Substitutions in a minibinder against a Peptidase M15C domain-containing protein

The target, a Peptidase M15C domain-containing protein from Bacteroidota: MNTNPINTSAAFSGNAQRLLYGRYGDPRTQGWENKWMTRWEIRKEFSWFPAAAIYIHKDFKPKLTAAFHELEAKGLHHEIKSFDGAFNIRYVRGSNSALSVHSWGAAIDMNAPENPLGTAGKWSQAFLETMLVNGIFCGQNWVGRKDPMHFALVNG

The starting binder, 67 residues long: MTEEERKKVEALAKEMLEELKELYPEAKKFTFEQAKSFIEETYPDLIEIMQKSGKKKVLLEYLERVL

This is the structural model for those sequences.
Amino acid sequence: MNTNPINTSAAFSGNAQRLLYGRYGDPRTQGWENKWMTRWEIRKEFSWFPAAAIYIHKDFKPKLTAAFHELEAKGLHHEIKSFDGAFNIRYVRGSNSALSVHSWGAAIDMNAPENPLGTAGKWSQAFLETMLVNGIFCGQNWVGRKDPMHFALVNG
Amino acid sequence: MTEEERKKVEALAKEMLEELKELYPEAKKFTFEQAKSFIEETYPDLIEIMQKSGKKKVLLEYLERVL
């Protein structure tokens, strides 16, 4: 019997956006930020973090918290050198309609100088796995054009 | 692996299954093979990382148990 595996190859474009729209709605809507965003004084919990506070999605904060505790326990937190952005309502490069997952506060950029867009990236396998098991997806793992600075609540 | 590590992998598997359901809300249910194919096609490099550490087996066993 030819089981029809769900063919997601042609539909993978925009899966992250479809998930975020379905869960949280359009971030450009009035009142959206008050409902879904939080200013997290992250350095009070993680003194080594390169920024004192970050502005991210409320559902992303507990995942990052768990991941950063595990990184710290493994000594992997030393790989983090810079914080380079989070919330930013914008289209993905080359699109007039697809919002970046940063538009929902659902991504952070770390180590942009070491991990430029389109490069293979420098995160260790142990670092990436620690983030992944805590539900955080890194663009270093993408099959296509890689974005190794990018860590997100959904894979996009 | 520790019990805590196993629970994290199973929670990730559950989350990936919920993503599948969110992306295909018209489907009544999914077989193990459909979920496995979705995850392997959507997260190929992530699954490779987990296979190197032995965590892929735990993820797939969870899916088989719940589906």
């Amino acid at each position: 019997m030819n089981t029809n595996p769900i063919n997601t190859s042609a539909a993978f474009s925009g899966n992250a956006q479809r998930l975020l729209y379905g869960r949280y709605g359009d971030p450009r809507t009035q009142g959206w930020e008050n409902k879904w965003m939080t200013r997290w004084e992250i350095r009070k919990e993680f003194s080594w973090f390169p920024a004192a506070a970050i502005y991210i999605h409320k559902d992303f904060k507990p995942k990052l918290t768990a991941a950063f505790h595990e990184l710290e326990a493994k000594g992997l937190h030393h790989e983090i050198k810079s914080f380079d952005g989070a919330f930013n309502i914008r289209y993905v490069r080359g699109s007039n309609s697809a919002l970046s997952v940063h538009s929902w506060g659902a991504a952070i950029d770390m180590n942009a100088p070491e991990n430029p867009l389109g490069t293979a990236g420098k995160w260790s396998q142990a670092f990436l796995e620690t983030m992944l098991v805590n539900g955080i997806f890194c663009g270093q793992n993408w099959v296509g054009r890689k974005d190794p600075m990018h860590f997100a609540l959904v894979n996009g | 692996m520790t019990e805590e590590e196993r629970k994290k992998v199973e929670a990730l598997a559950k989350e990936m299954l919920e993503e599948l359901k969110e992306l295909y809300p018209e489907a009544k249910k999914f077989t193990f093979e459909q979920a496995k194919s979705f995850i392997e096609e959507t997260y190929p490099d992530l699954i490779e990382i987990m296979q190197k550490s032995g965590k892929k087996k735990v993820l797939l066993e969870y899916l088989e148990r719940v589906l």

The site includes a hydrophobic patch formed by target L132, V133 and F137, along with charged target residues R23, K63, E70 and E129. The binder meets it mainly through helices 1 and 4. All structures and outcomes here are computed predictions about the interface, not measurements. Each mutant is made from the baseline, the best design so far.

1. Binder K8 forms a salt bridge with target E70 and contacts target V133 and N134, while binder E22 pairs with target R23. Before K8->E + E22->K goes on the order sheet, does it hurt predicted binding? Result: Yes, badly. No reliable pose emerges. Both helix 1 substitutions put like charges together, so repulsion is a likely cause.

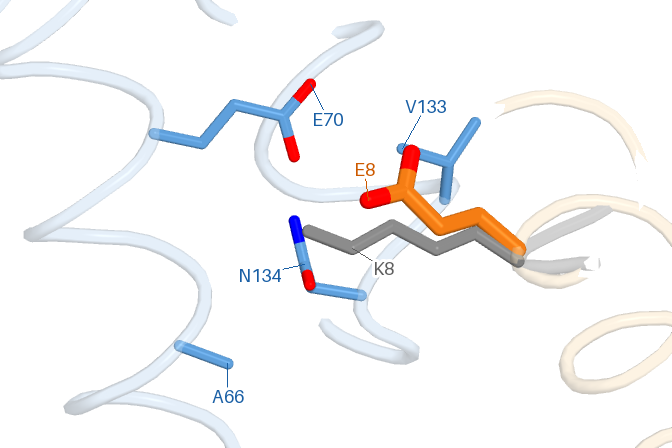
K8->E near target E70, V133 and N134, with the old side chain gray, the new one orange and target residues blue. In every panel, a dashed line is a polar contact in that particular model; a bond that most other predictions lack is treated as absent in the text.

2. Next to E22, binder L23 rests against target N15, R18 and L19. If the baseline acquires E22->K + L23->V, which way does binding move? Result: Sharply downward, by prediction. The binder cannot be placed with confidence. Lysine may repel target R23, and valine may be too short to fill leucine's place.

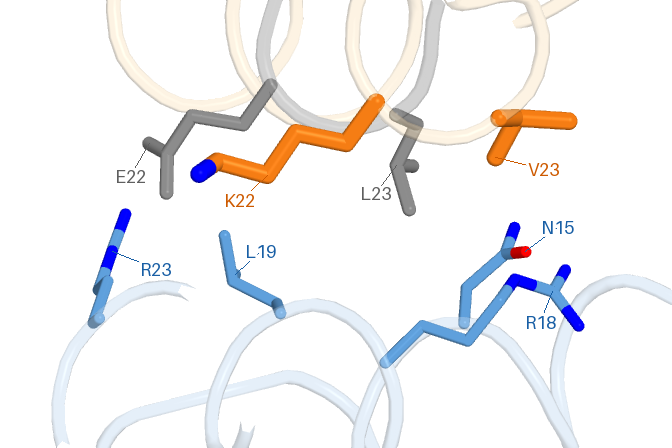
E22->K + L23->V near target N15, R18, L19 and R23.

3. Binder E22 lies against target L19 and R23, and E41 in helix 3 grazes target I6, N7 and T8. Does E22->M + E41->F make a weaker binder? Result: Yes, it is predicted to be much weaker. M22 touches target L19, G22 and R23 but cannot form a salt bridge, F41 finds no lasting partner, and binder D45 loses its bridge to target K146. Hydrophobic contact may be a poor trade for the R23 pairing.

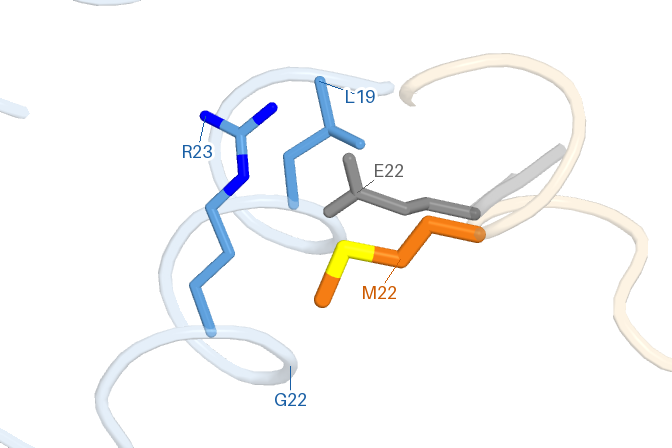
E22->M near target L19, G22 and R23.

4. In helix 1, binder L12 touches target L132, while binder E19 touches target L19 and pairs with target R23. Is L12->F + E19->A an improvement or a regression? Result: A predicted regression. Binder F12 and M16 now reach target F137, but A19 keeps only the contact with target L19. The lost salt bridge may outweigh the added packing, or the ring itself may fit poorly.

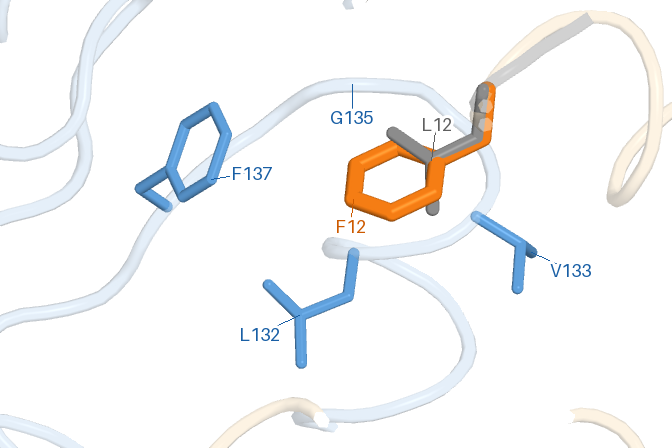
L12->F near target L132, V133 and F137.

5. Binder E15 pairs with target K63, and binder L23 sits against target N15, R18 and L19. Is E15->N + L23->V favourable or unfavourable for binding? Result: Strongly unfavourable, as modelled. The binder shifts: its N15 hydrogen-bonds to the backbone of target L132 and V133, its V23 meets target F12, and its K8 leaves target V133 and N134. Changing two anchors at once probably lets helix 1 slide.

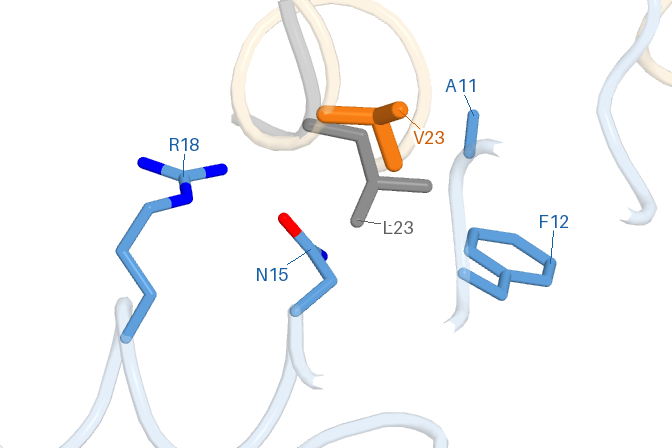
L23->V near target F12, N15 and R18, with the old binder overlaid on the new pose.

6. Binder L20 in helix 1 only brushes target I6, as K52 in helix 4 does target Q125. What does L20->E + K52->M do to the interaction? Result: It is predicted to loosen it. Neither new side chain holds a target contact, and binder D45 parts from target K146. These contacts do not clearly explain the decline.

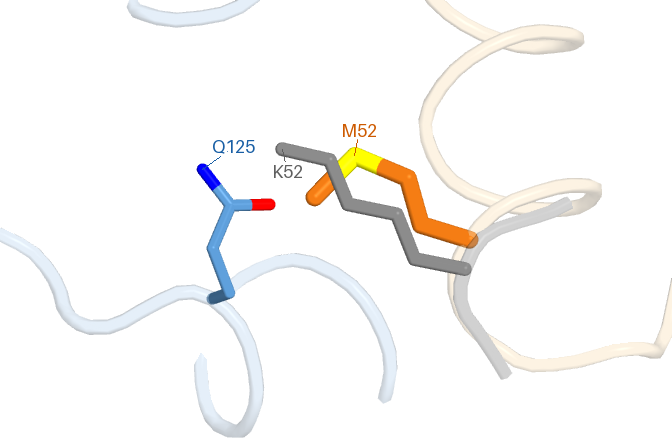
K52->M near target Q125.

7. Binder L12 rests on target L132, and binder E22 pairs with target R23. Would ordering L12->F + E22->Q cost any binding? Result: Yes, predicted binding suffers. Binder F12 and M16 again reach target F137, Q22 hydrogen-bonds to target R23, and binder K55 leaves target V133. A neutral amide may hold arginine less well than an acid does, though phenylalanine could share the blame.

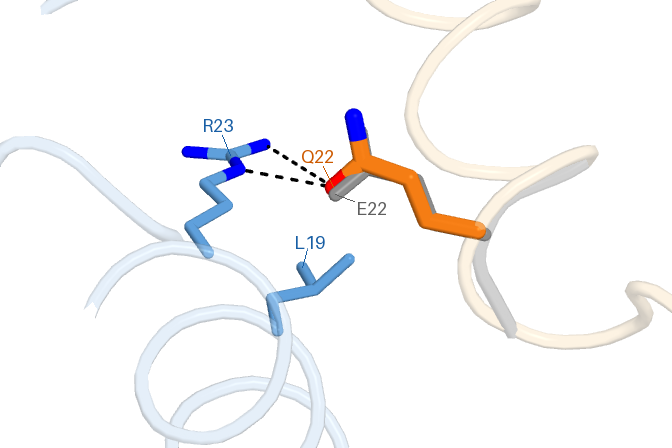
E22->Q near target L19 and R23.

8. Binder E5 in helix 1 has no steady partner, and E41 skims target I6, N7 and T8. With E5->M + E41->K, which direction does binding take? Result: Upward, by prediction, and this mutant becomes the baseline. M5 settles on target V133 and binder I49 gains target L132 and N141, although binder D45 loses target K146. K41 makes no lasting contact. Methionine plausibly extends coverage of the hydrophobic patch, but neither substitution is tested alone.

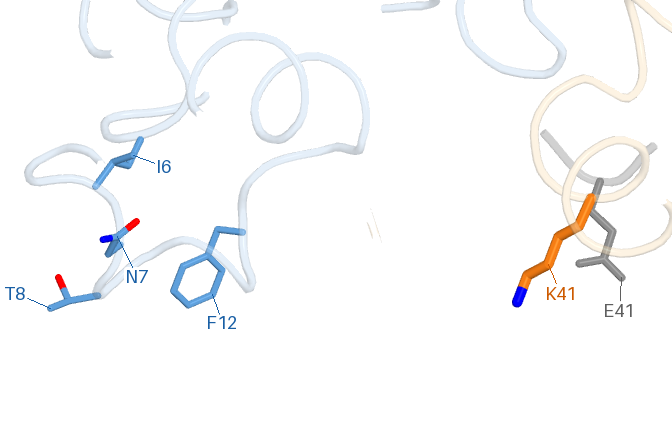
E41->K near target I6, N7, T8 and F12.

9. Binder L23 touches target N15, R18 and L19, and L46 in helix 4 covers target L132 and F137. Might L23->F + L46->F weaken the binder? Result: Yes, it is modelled as weaker. In a shifted pose, F23 trades target L19 for F12, and F46 adds target N141, W142 and N155. Binder P44 loses target V143. The larger rings may push the binder out of a better fit.

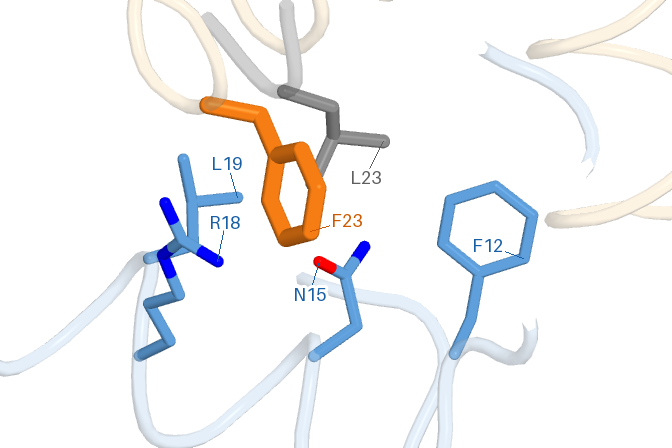
L23->F near target F12, N15, R18 and L19.

10. Binder L46 covers target L132 and F137, and S53, further along helix 4, hydrogen-bonds to target E129. Is L46->E + S53->W a step forward or back? Result: A large predicted step back. The pose moves, with E46 still on the patch and hydrogen-bonding to target N155, and W53 lying against target Q125 and E129. Burying a charge on a hydrophobic surface is probably costly, and tryptophan's bulk may add strain.

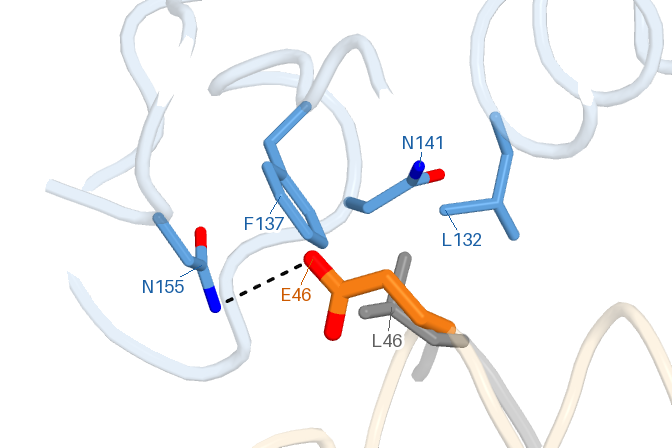
L46->E near target L132, F137, N141 and N155.

11. Binder S53 hydrogen-bonds to target E129, while K56 in helix 5 has no regular target contact. Does S53->P + K56->A favour or disfavour binding? Result: It strongly disfavours predicted binding. Neither new residue engages the target. Proline lacks the backbone hydrogen that helices rely on, so it may distort helix 4 as well as removing the bond to target E129.

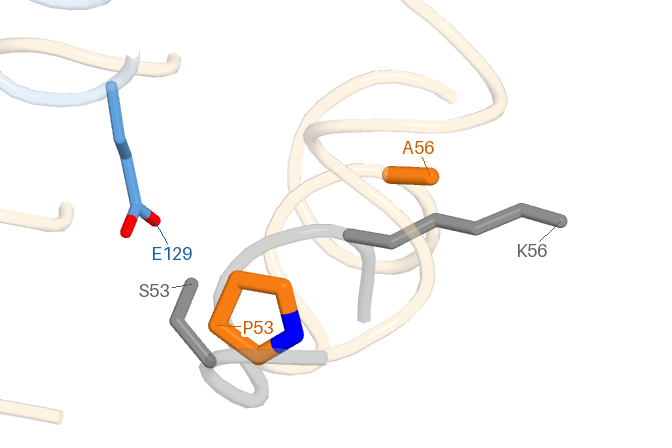
S53->P + K56->A, shown with target E129.

12. Binder E22 pairs with target R23, and binder S53 with target E129. How does E22->R + S53->P affect the interaction? Result: It loosens greatly in the prediction. No dependable pose is found. Arginine facing arginine and a proline within a helix are both plausible causes.

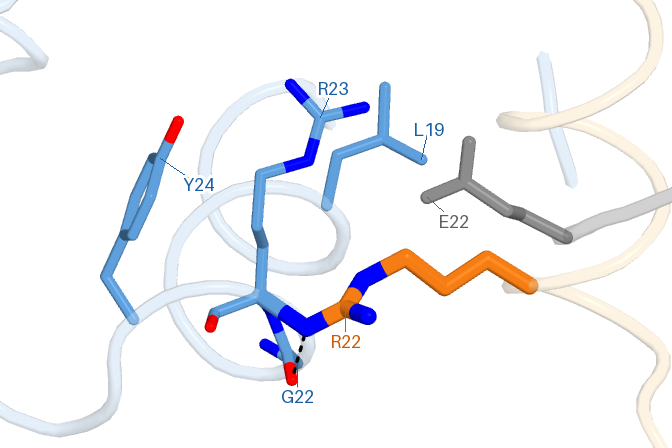
E22->R near target L19, G22 and R23.

13. In this baseline, binder K8 pairs with target E70 and hydrogen-bonds to target N134, while binder E19 touches only target L19. Before ordering K8->R + E19->D, should we expect harm? Result: Yes, computed binding suffers greatly. R8 keeps target E70 but loses N134, and D19 gains a salt bridge to target R23. Both charges are preserved, so shape may be the issue, with arginine's broad tip perhaps fitting poorly.

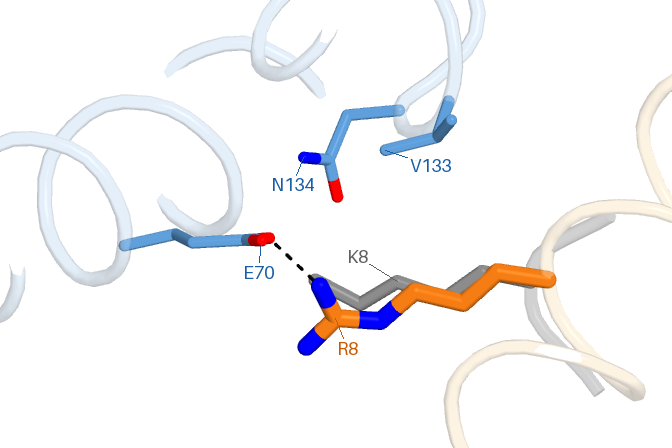
K8->R near target E70, V133 and N134.

14. Binder K8 holds target E70 and N134, and binder E15 pairs with target K63. Suppose the baseline takes K8->R + E15->I: where does binding go? Result: Downward, by prediction. The binder shifts, I15 lands on target L132, V133 and F137, and binder M5 leaves target V133. R8 keeps target E70 but sits near target K74. That like charge and the lost K63 bridge may outweigh the new packing.

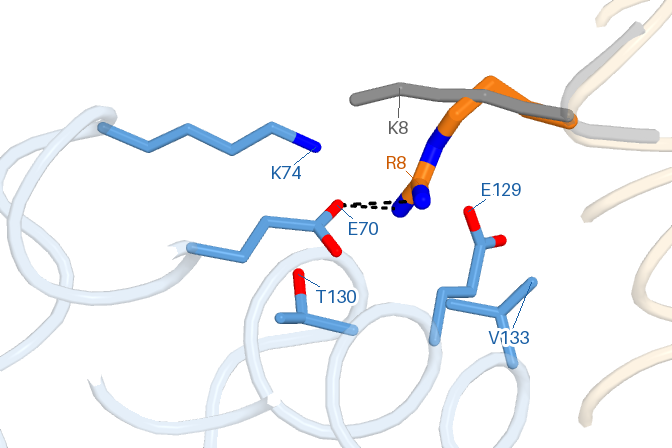
K8->R near target E70, K74 and V133, with the old binder overlaid on the new pose.

15. Binder L12 touches target L132, and binder I49 lies on target E129, L132 and N141. Is the binder weaker with L12->Q + I49->S? Result: Yes, far weaker as modelled. Its placement becomes uncertain. Two polar side chains probably strip the hydrophobic cover from target L132, loosening helices 1 and 4 together.

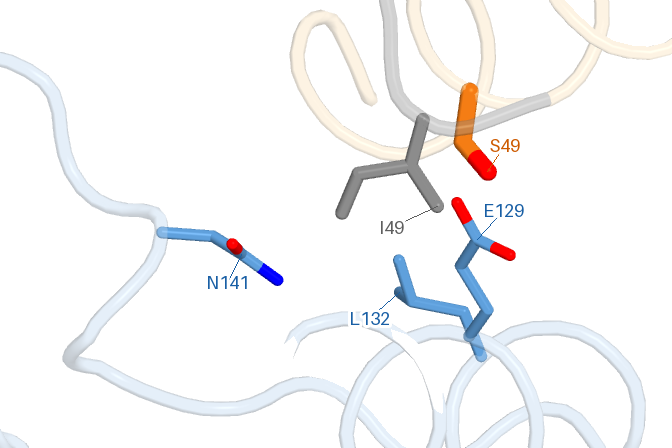
I49->S near target E129, L132 and N141.

16. Binder E22 contacts target L19 and R23, and binder S53 bonds to target E129. Is E22->G + S53->N an improvement or a regression? Result: Neither; it is predicted to perform on par, and the baseline stays. N53 keeps the hydrogen bond, while G22 merely grazes target N15 and R18. In a shifted pose, binder E15 switches from target K63 to R23, which may make up for the missing acid.

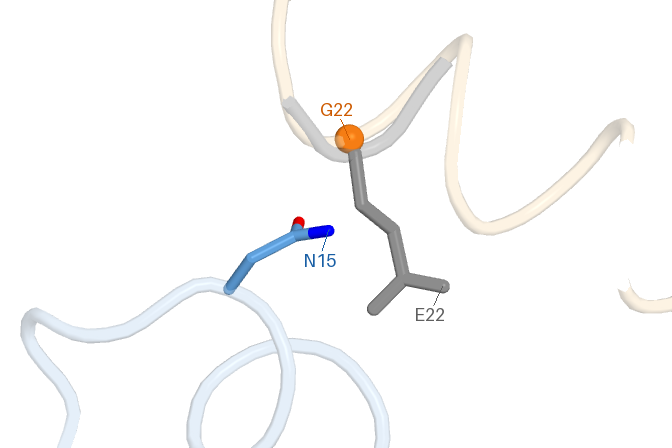
E22->G near target N15, with the old binder overlaid on the new pose.

17. Binder E19 touches target L19, and Y43, in the loop before helix 4, lies on target F137 and N155. Is E19->D + Y43->H favourable or unfavourable? Result: Favourable for predicted binding, and this mutant becomes the baseline. D19 pairs with target R23, while H43 touches target F12 and hydrogen-bonds to target N155. As the pose shifts, binder L12 gains target F137 and binder Y24 bonds to target N15, though S53 loses its hydrogen bond. The new polar pairings may explain the gain, but the credit cannot be divided. Since D19 is tolerated here, R8 looks the likelier problem in mutant 13.

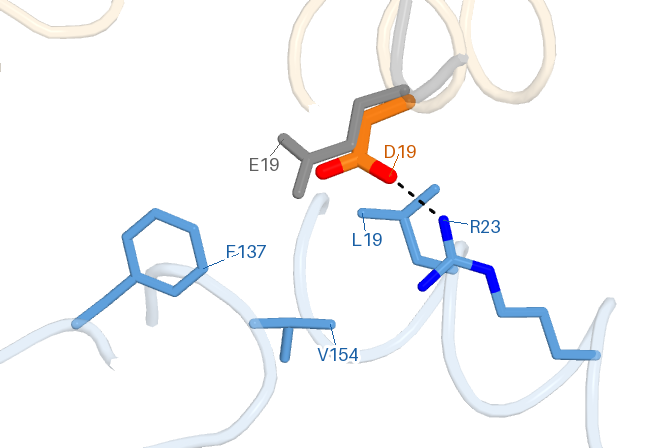
E19->D near target L19, R23 and F137.

18. Binder L12 now spans target L132 and F137, and Q34 in helix 3 makes no steady contact. What does L12->V + Q34->M do to the interaction? Result: It is predicted to loosen it greatly. The pose changes, V12 touches only target V133, and M34 finds no partner. The binder's hydrogen bonds from Y24 to target N15 and from D45 to target N155 disappear. Valine is probably too short to span the patch as leucine does.

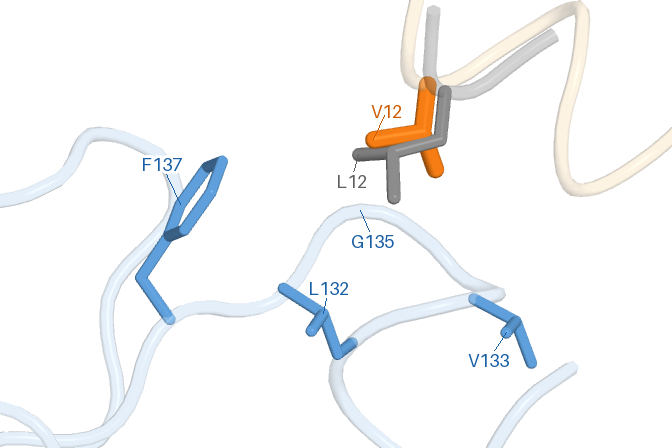
L12->V near target L132, V133 and F137.

The best design is mutant 17, carrying E5->M + E19->D + E41->K + Y43->H. Its modelled interface is confident, and its predicted binding is far better than that of the start.

Final sequence: MTEEMRKKVEALAKEMLEDLKELYPEAKKFTFEQAKSFIEKTHPDLIEIMQKSGKKKVLLEYLERVL

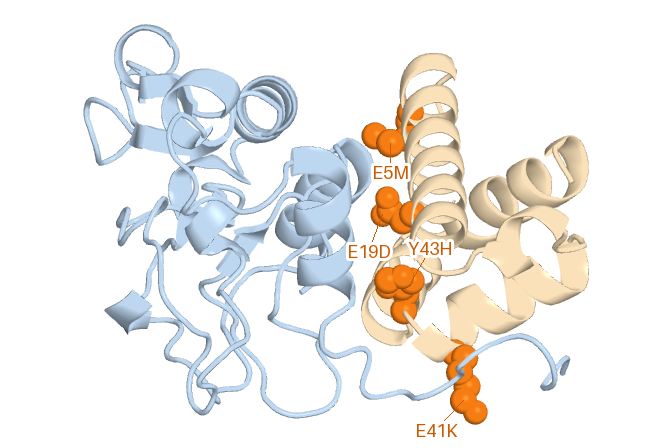
The final complex, with the target pale blue, the binder pale orange and the side chains that differ from the start as orange spheres.

The predictions favour a binder that covers target L132, V133 and F137 with medium-sized hydrophobic side chains, here M5, L12, L46, I49 and M50, and that seats L23 against target N15, R18 and L19. Around this core they favour complementary charges: binder K8 for target E70, E15 for target K63, D19 and E22 for target R23, and K55 for target E129. The best design also offers target N155 a hydrogen bond from H43 and keeps a small polar residue at binder position 53.

Because every mutant pairs two substitutions, lessons about single positions remain inferences. With that caution, the predictions argue against a positive charge at binder position 22, glutamate or arginine at 8, loss of the acid at 15, and proline or tryptophan at 53. They also disfavour polar residues in the hydrophobic core, and replacing the interface leucines with valine or phenylalanine, even when the larger ring touches more of the target.